# Shaping a minibinder for an IclR family regulator

How does a small protein grip a surface built largely from loops, where charged side chains, exposed backbone and greasy patches lie side by side? That is the problem at this site on a bacterial IclR family transcriptional regulator. Every structure and binding effect described here is a computational prediction, not a measurement.

Target sequence: MTTSLRLNKSASRAVQLLEFLSGCEKAPTQQEISEYLHLPKSSTYELVYTLMATGVVEYDNEDLKTFRLGIKVFEIGMSVLQRSGFHQIARPLLEKLSSETNEVVFLAIENDGEVVYLDRVEKERNLARFANTVGSRGPMYCTGLGKALLATYPTDKVSDIWQKYQSQHQPFTETTHTSLPSLQNDLQQIRLRGYAIDNAERATITYCVAAPVYDYSGQAVCAISISCMLPAMKAGDSERYGNSINATALEISRQLGFRGKTLYP

Starting minibinder: MSRYDLTEEDVWRRLENPGLRRKVYAELREFLGLPLSGSDPDPRDDPELRRAIRENTRPENREFFLRVLDYLEEKERRR

Here is the predicted structure of the unmutated complex.
Amino acid sequence: MTTSLRLNKSASRAVQLLEFLSGCEKAPTQQEISEYLHLPKSSTYELVYTLMATGVVEYDNEDLKTFRLGIKVFEIGMSVLQRSGFHQIARPLLEKLSSETNEVVFLAIENDGEVVYLDRVEKERNLARFANTVGSRGPMYCTGLGKALLATYPTDKVSDIWQKYQSQHQPFTETTHTSLPSLQNDLQQIRLRGYAIDNAERATITYCVAAPVYDYSGQAVCAISISCMLPAMKAGDSERYGNSINATALEISRQLGFRGKTLYP
Amino acid sequence: MSRYDLTEEDVWRRLENPGLRRKVYAELREFLGLPLSGSDPDPRDDPELRRAIRENTRPENREFFLRVLDYLEEKERRR
Repeated sequence: MTTSLRLNKSASRAVQLLEFLSGCEKAPTQQEISEYLHLPKSSTYELVYTLMATGVVEYDNEDLKTFRLGIKVFEIGMSVLQRSGFHQIARPLLEKLSSETNEVVFLAIENDGEVVYLDRVEKERNLARFANTVGSRGPMYCTGLGKALLATYPTDKVSDIWQKYQSQHQPFTETTHTSLPSLQNDLQQIRLRGYAIDNAERATITYCVAAPVYDYSGQAVCAISISCMLPAMKAGDSERYGNSINATALEISRQLGFRGKTLYP
Repeated sequence: MSRYDLTEEDVWRRLENPGLRRKVYAELREFLGLPLSGSDPDPRDDPELRRAIRENTRPENREFFLRVLDYLEEKERRR
């Protein structure tokens, strides 16, 4: 059911402020916040100090009157992860996978047609993309995690997601999908192979394999991936990692009550 | 070359493209926490990035990316 709702400006501005603070390299002043939000100084003052009273905003430097996100934001955000039933079950298996491959392992969900990264597991420091930090979002059409999930969806849902974000699509590399038929072809191969491959489709020097995780309902609830720097890959690594991600995703799915024999029936 | 198979040679082939060279350079800085915004790093001479690669990457990645930086530096000096 769709209902046309008038958005509450104050609530929207509060969220916009939090998002602005999360993206700033340097903590902004009240004047910079006022300019960003297009609000008068008095309204900006009231907004900032109201949010400070809740703990979601705090001084970065009280003498300079600069502001940053407060610890309350972390507390609120962590409750989302803690309610995720699959994360507690998945985490130990992701740790094992990362230890065995010595690569970065990710856990992610789809939300509103985007990948949202929920966990990152690594045994030792690796050269990995900062864009894949916990809490960040990524496109589905050009990520292993996204394509692993897209391959579980009906054709019309894939089309809807593609169209919704089409104005933001760009050919990052020569392997990036630039048409829906090209993506649909790849999704068919994913279903046959049993895992997704991201062969430098968003970043030029990364290679990822990914697989969906199902629960008792038979629906995919998240995806997992192994993410590698391409120069470190050796002959056979792609298939070895693909088989490992498939096997791990199936094991997590089994522990969540999935009864299927394969990830893409 | 298959979209599912990529070799080290394919990476070097990509680096022959000036646009992809700049993209690889930017990606390396981002991966190591050295974004381009607020600074004007020079791909012909970036000691901050070289130090970050030496200190914050695994040996097999380190050797490769130092070679990539040498290549990028050489190509930018010949422009």

The binder has 79 residues, and every target residue named below is numbered above 100.

## Helices 2 and 4

Problem: Is changing binder valine 24 to glutamine, glutamate 27 to tyrosine and leucine 28 to phenylalanine likely to hurt the interaction?

Solution: Yes, it is predicted to hurt. Glu27 originally rests against target Ala203 and Thr204, hydrogen bonding to the threonine's side chain and backbone, while Val24 and Leu28 only graze that loop. The variant has no reliable pose. Losing the glutamate's bonds may be responsible, but the three replacements cannot be separated.

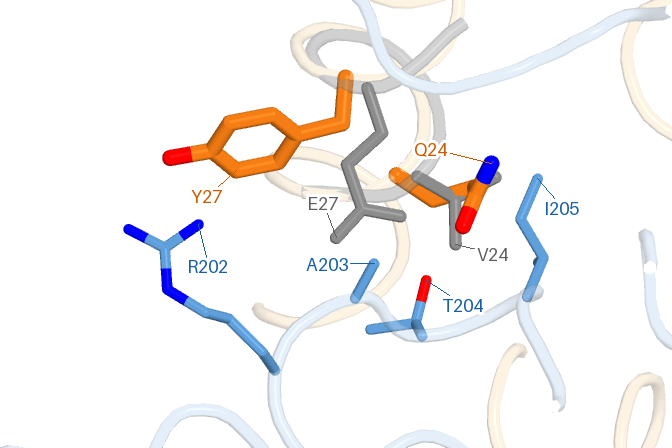
Glutamate 27 to tyrosine and valine 24 to glutamine, overlaid on the earlier pose near Ala203 and Thr204, with old side chains gray, new ones orange and target residues blue. In every panel, a dashed line is a polar contact in that particular model; the text follows the consensus of the predictions, so the two can differ.

Problem: Might changing phenylalanine 64 to threonine weaken binding?

Solution: No, binding is expected to be similar. Both side chains lean on target Pro231, and binder Asn61 gains contact with Ala232, so the ring seems dispensable. The starting design stays.

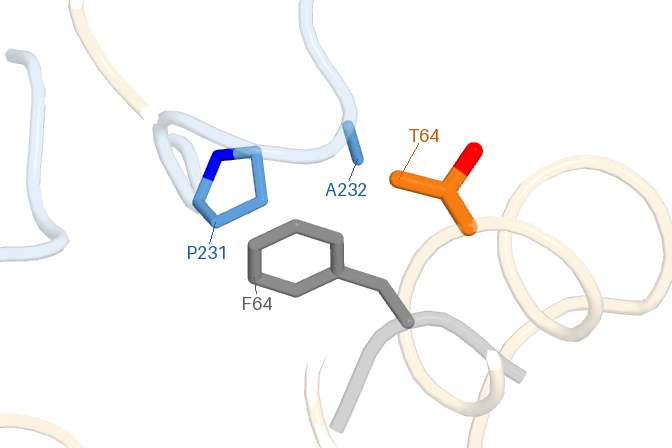
Phenylalanine 64 to threonine, beside target Pro231 and Ala232.

Problem: Give a verdict on glutamate 27 to glutamine: tighter, looser or the same?

Solution: Looser, by prediction, and the variant cannot be placed with confidence. Glutamine keeps roughly the same shape but lacks the charge, suggesting that the hydrogen bonds to target Thr204 favor a carboxylate acceptor.

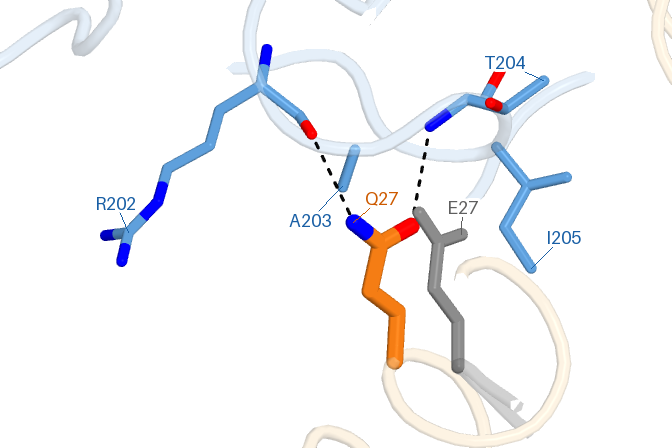
Glutamate 27 to glutamine, beside target Arg202 through Ile205.

## The N-terminal loop and helix 2

Problem: After changing arginine 3 to valine, how does the binder compare with the best design so far?

Solution: It is predicted to bind worse. Arg3 forms salt bridges with target Asp186 and Glu201 and hydrogen bonds to His177 and the Thr175 backbone. A short, nonpolar side chain can supply none of these, a plausible explanation, although the new pose is uncertain.

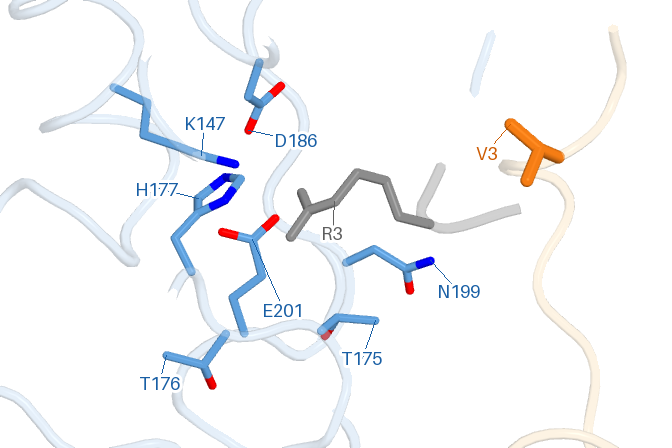
Arginine 3 to valine, overlaid on the earlier pose near target Thr175, His177, Asp186 and Glu201.

Problem: Suppose someone changes valine 24 to leucine, glutamate 27 to leucine and proline 35 to histidine. Is that an upgrade?

Solution: No, it is a large predicted downgrade, with no dependable pose. Val24 has little contact to lose, and Pro35 none that persists. Suspicion falls on Leu27, whose side chain cannot hydrogen bond to target Thr204, though the other replacements may contribute.

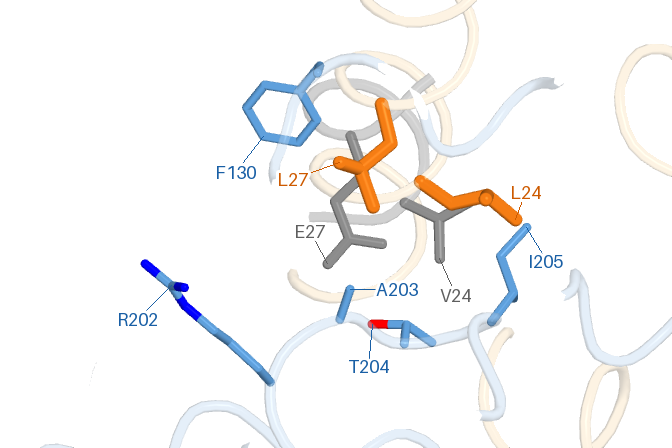
Glutamate 27 to leucine and valine 24 to leucine, near target Phe130, Thr204 and Ile205.

Problem: Does changing leucine 6 to lysine, glutamate 27 to arginine and leucine 28 to phenylalanine improve binding?

Solution: No, predicted binding declines sharply, and the binder's placement is unresolved. Lysine brings charge where Leu6 meets target Asn199 and Leu230, while arginine reverses the charge beside Thr204. Either could be costly, as could the added bulk at position 28.

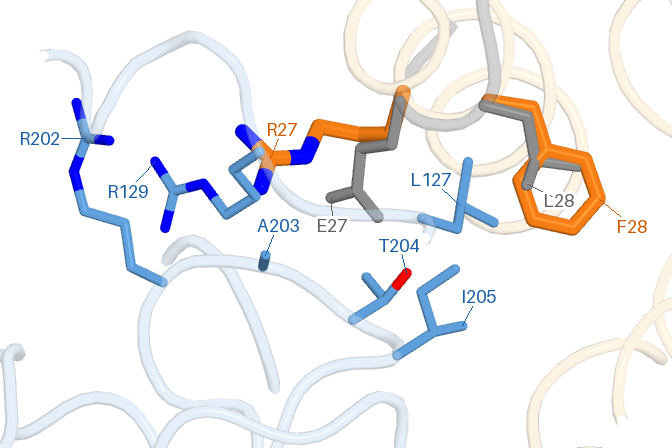
Glutamate 27 to arginine and leucine 28 to phenylalanine, overlaid on the earlier pose near target Arg129, Arg202 and Thr204.

Problem: Is leucine 6 to tyrosine likely to hurt the interaction?

Solution: No, it is predicted to help. Where leucine touches target Asn199 and Leu230, tyrosine reaches Tyr207, Leu230, Met233 and Ser238 and hydrogen bonds to the Lys234 backbone. A broad ring with a polar tip appears to suit this partly greasy patch. This variant becomes the best design so far.

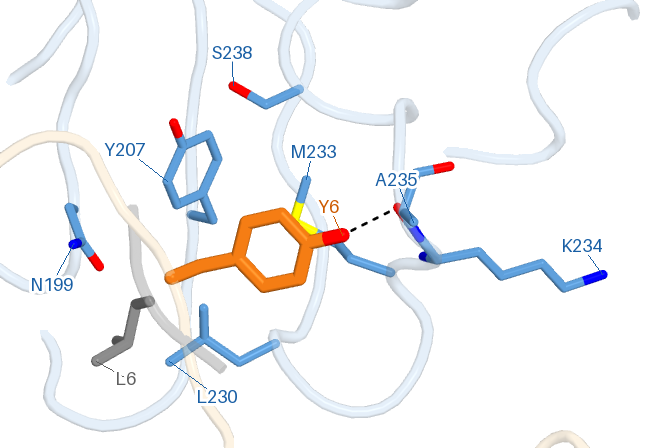
Leucine 6 to tyrosine, among target Tyr207, Leu230, Met233 and Lys234.

## Across the helical face and adjoining loop

Problem: Might changing phenylalanine 31 to tyrosine weaken binding?

Solution: No, similar binding is expected. Phe31 lies against target Ala128 through Phe130, Ile205, Thr206 and Met229, with a backbone hydrogen bond to Arg129. Tyr31 touches just Leu127 and Met229, so the contacts do not explain the tie. Phenylalanine stays.

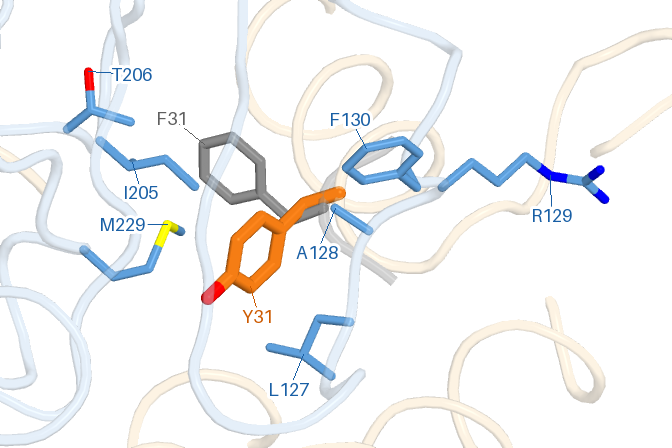
Phenylalanine 31 to tyrosine, near target Leu127 through Phe130 and Met229.

Problem: Give a verdict on arginine 14 to histidine: tighter, looser or the same?

Solution: Much looser, by prediction. Arg14 makes a salt bridge with target Glu174 and a hydrogen bond to the Thr204 backbone. Histidine hydrogen bonds to Glu174 but loses Thr204, and binder Tyr4 also sheds contacts. In this setting, the shorter, mostly neutral side chain seems a poor substitute.

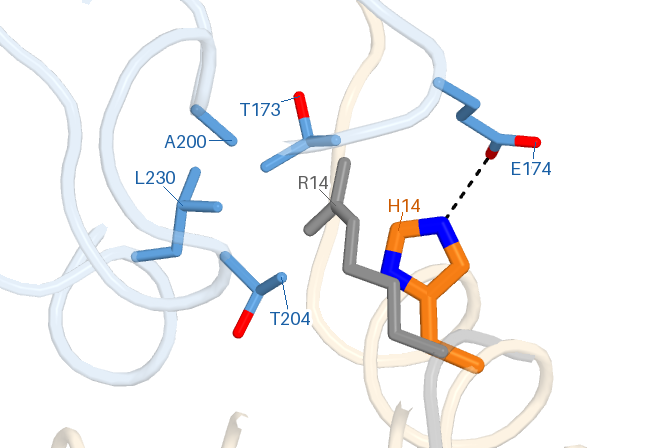
Arginine 14 to histidine, near target Glu174 and Thr204.

Problem: After changing phenylalanine 31 to asparagine, asparagine 61 to serine and phenylalanine 64 to methionine, how does the binder compare?

Solution: It is predicted to bind better, and all three replacements carry forward. Asn31 keeps a smaller footprint on target Arg129 and Met229, Ser61 touches Ala232 without asparagine's hydrogen bond, and Met64 still covers Pro231. Elsewhere, binder Tyr6 and Lys23 gain hydrogen bonds to the backbones of Leu230 and Phe172, respectively. The binder may settle differently, but no single replacement can take the credit.

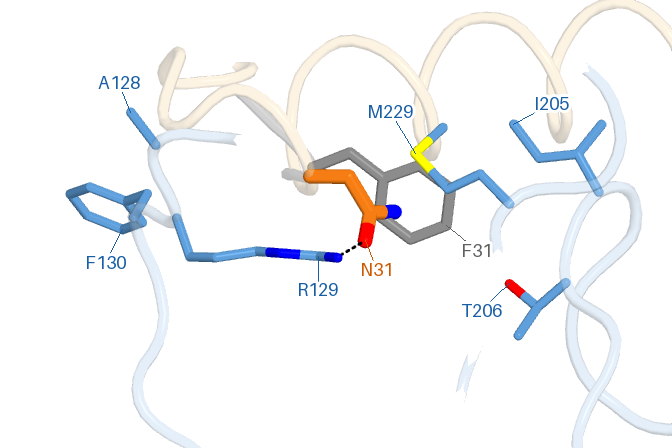
Phenylalanine 31 to asparagine, near target Arg129 and Met229.

Problem: Would changing arginine 3 to leucine, tyrosine 6 to phenylalanine and leucine 20 to serine be an upgrade?

Solution: No, it is a steep predicted downgrade. Leu3 gives up the salt bridges and merely brushes target Gln189. Phe6 retains Leu230 and Met233 but loses Tyr207 and the hydrogen bond to the Leu230 backbone. Position 20 makes little contact either way. Lost polar bonds, including one from binder Tyr4 to Asp186, probably share the blame.

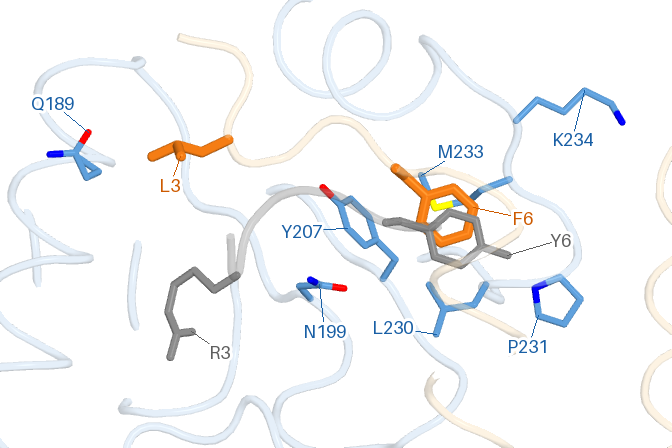
Tyrosine 6 to phenylalanine and arginine 3 to leucine, near target Gln189, Tyr207, Leu230 and Met233.

Problem: Does changing arginine 14 to histidine, valine 24 to alanine and asparagine 31 to tyrosine improve on the best design so far?

Solution: Yes, predicted binding improves, and all three are kept. His14 trades arginine's salt bridge for hydrogen bonds to target Thr173, Thr175 and the Ala200 backbone. Ala24 eases away from Ile205, while Tyr31 adds contact with Ala128 and Phe130 and pairs its backbone with that of Arg129. Binder Asp10 gains a bond to Asn199 as Arg3 releases its bonds to Thr175 and His177. Since histidine alone fares badly in the earlier variant, its value apparently depends on the surrounding sequence.

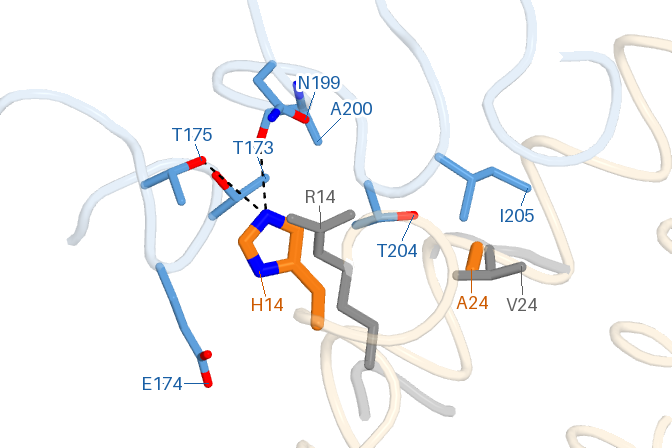
Arginine 14 to histidine and valine 24 to alanine, near target Thr173, Thr175, Ala200 and Ile205.

## Around target Asn199 and Pro231

Problem: Is aspartate 10 to histidine likely to hurt the interaction?

Solution: Yes, it is predicted to hurt. Both residues hydrogen bond to target Asn199, so the contacts leave the loss unexplained.

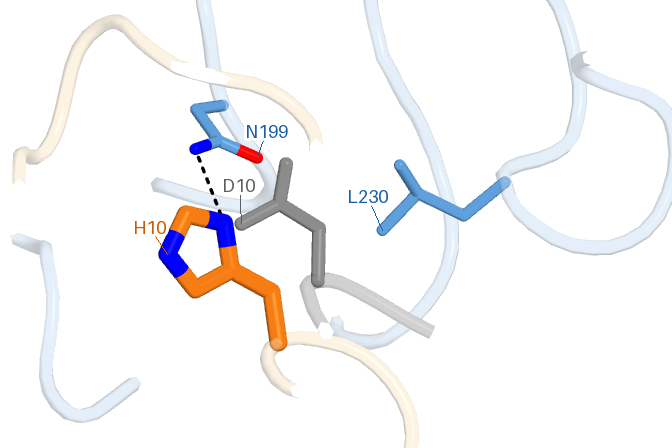
Aspartate 10 to histidine, near target Asn199 and Leu230.

Problem: Might changing valine 68 to leucine weaken binding?

Solution: No, binding is expected to be similar. Valine sits against target Pro231, whereas leucine only skims Pro231 and Ile205. New contacts from binder Arg13 to Thr175 and Glu27 to Ile205 may compensate. Valine stays.

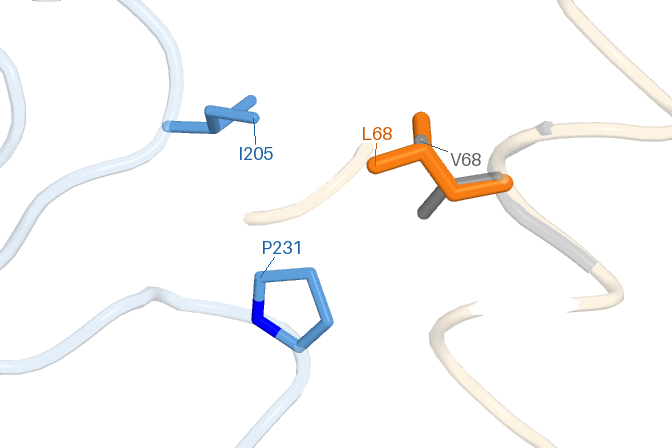
Valine 68 to leucine, near target Ile205 and Pro231.

Problem: Give a verdict on aspartate 5 to leucine, glutamate 30 to tyrosine and serine 61 to alanine: tighter, looser or the same?

Solution: Much looser, by prediction, with no trustworthy pose. Beforehand, Asp5 sits near the like-charged target Glu239, Glu30 grazes Arg129 and Ala131, and Ser61 touches Ala232. These modest contacts do not account for so large a loss.

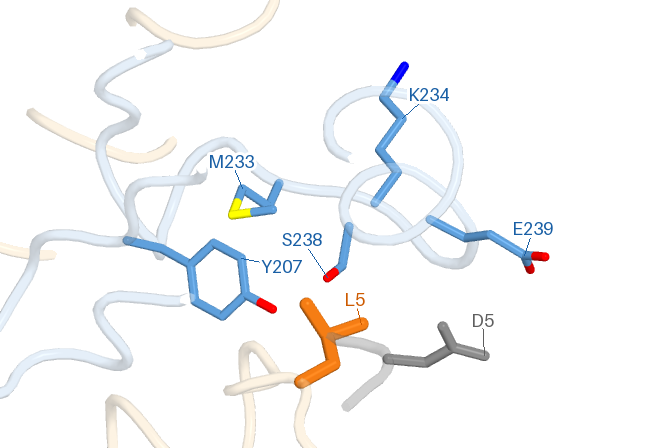
Aspartate 5 to leucine, near target Lys234, Ser238 and Glu239.

## The whole interface

The best design overall carries Tyr6, His14, Ala24, Tyr31, Ser61 and Met64, and is predicted to bind far better than the start, with a confidently modelled interface.

Final sequence: MSRYDYTEEDVWRHLENPGLRRKAYAELREYLGLPLSGSDPDPRDDPELRRAIRENTRPESREMFLRVLDYLEEKERRR

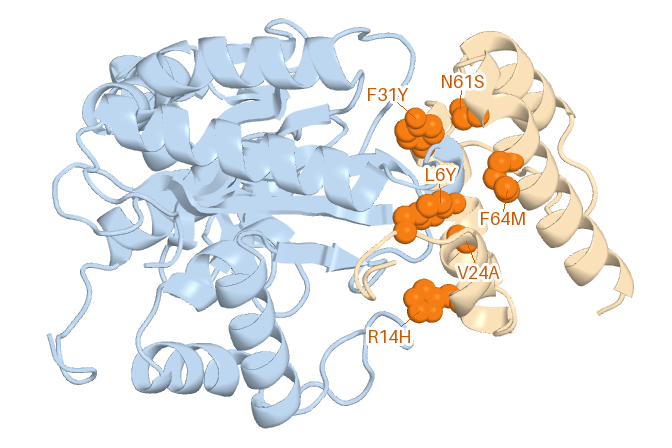
The final complex, with the target pale blue, the binder pale orange and side chains that differ from the start as orange spheres.

The predictions favor a binder that pairs hydrogen bonds to the target's loops with nonpolar cover from Met229 to Met233. They favor glutamate at position 27 against Thr204, tyrosine at 6 against Leu230 and Met233, and aspartate over histidine at 10 beside Asn199. Position 14 suits arginine bridging to Glu174, or histidine when its setting lets it bond to Thr173 and Thr175. Met64, Phe65 and Val68 cover target Pro231, and positions 31, 64 and 68 tolerate some variety.

The predictions argue against replacing Glu27, or putting a nonpolar residue at position 3 while its arginine makes salt bridges, although Arg3 is no longer among the final design's main contacts. They also caution against assuming that a replacement behaves alike in every setting.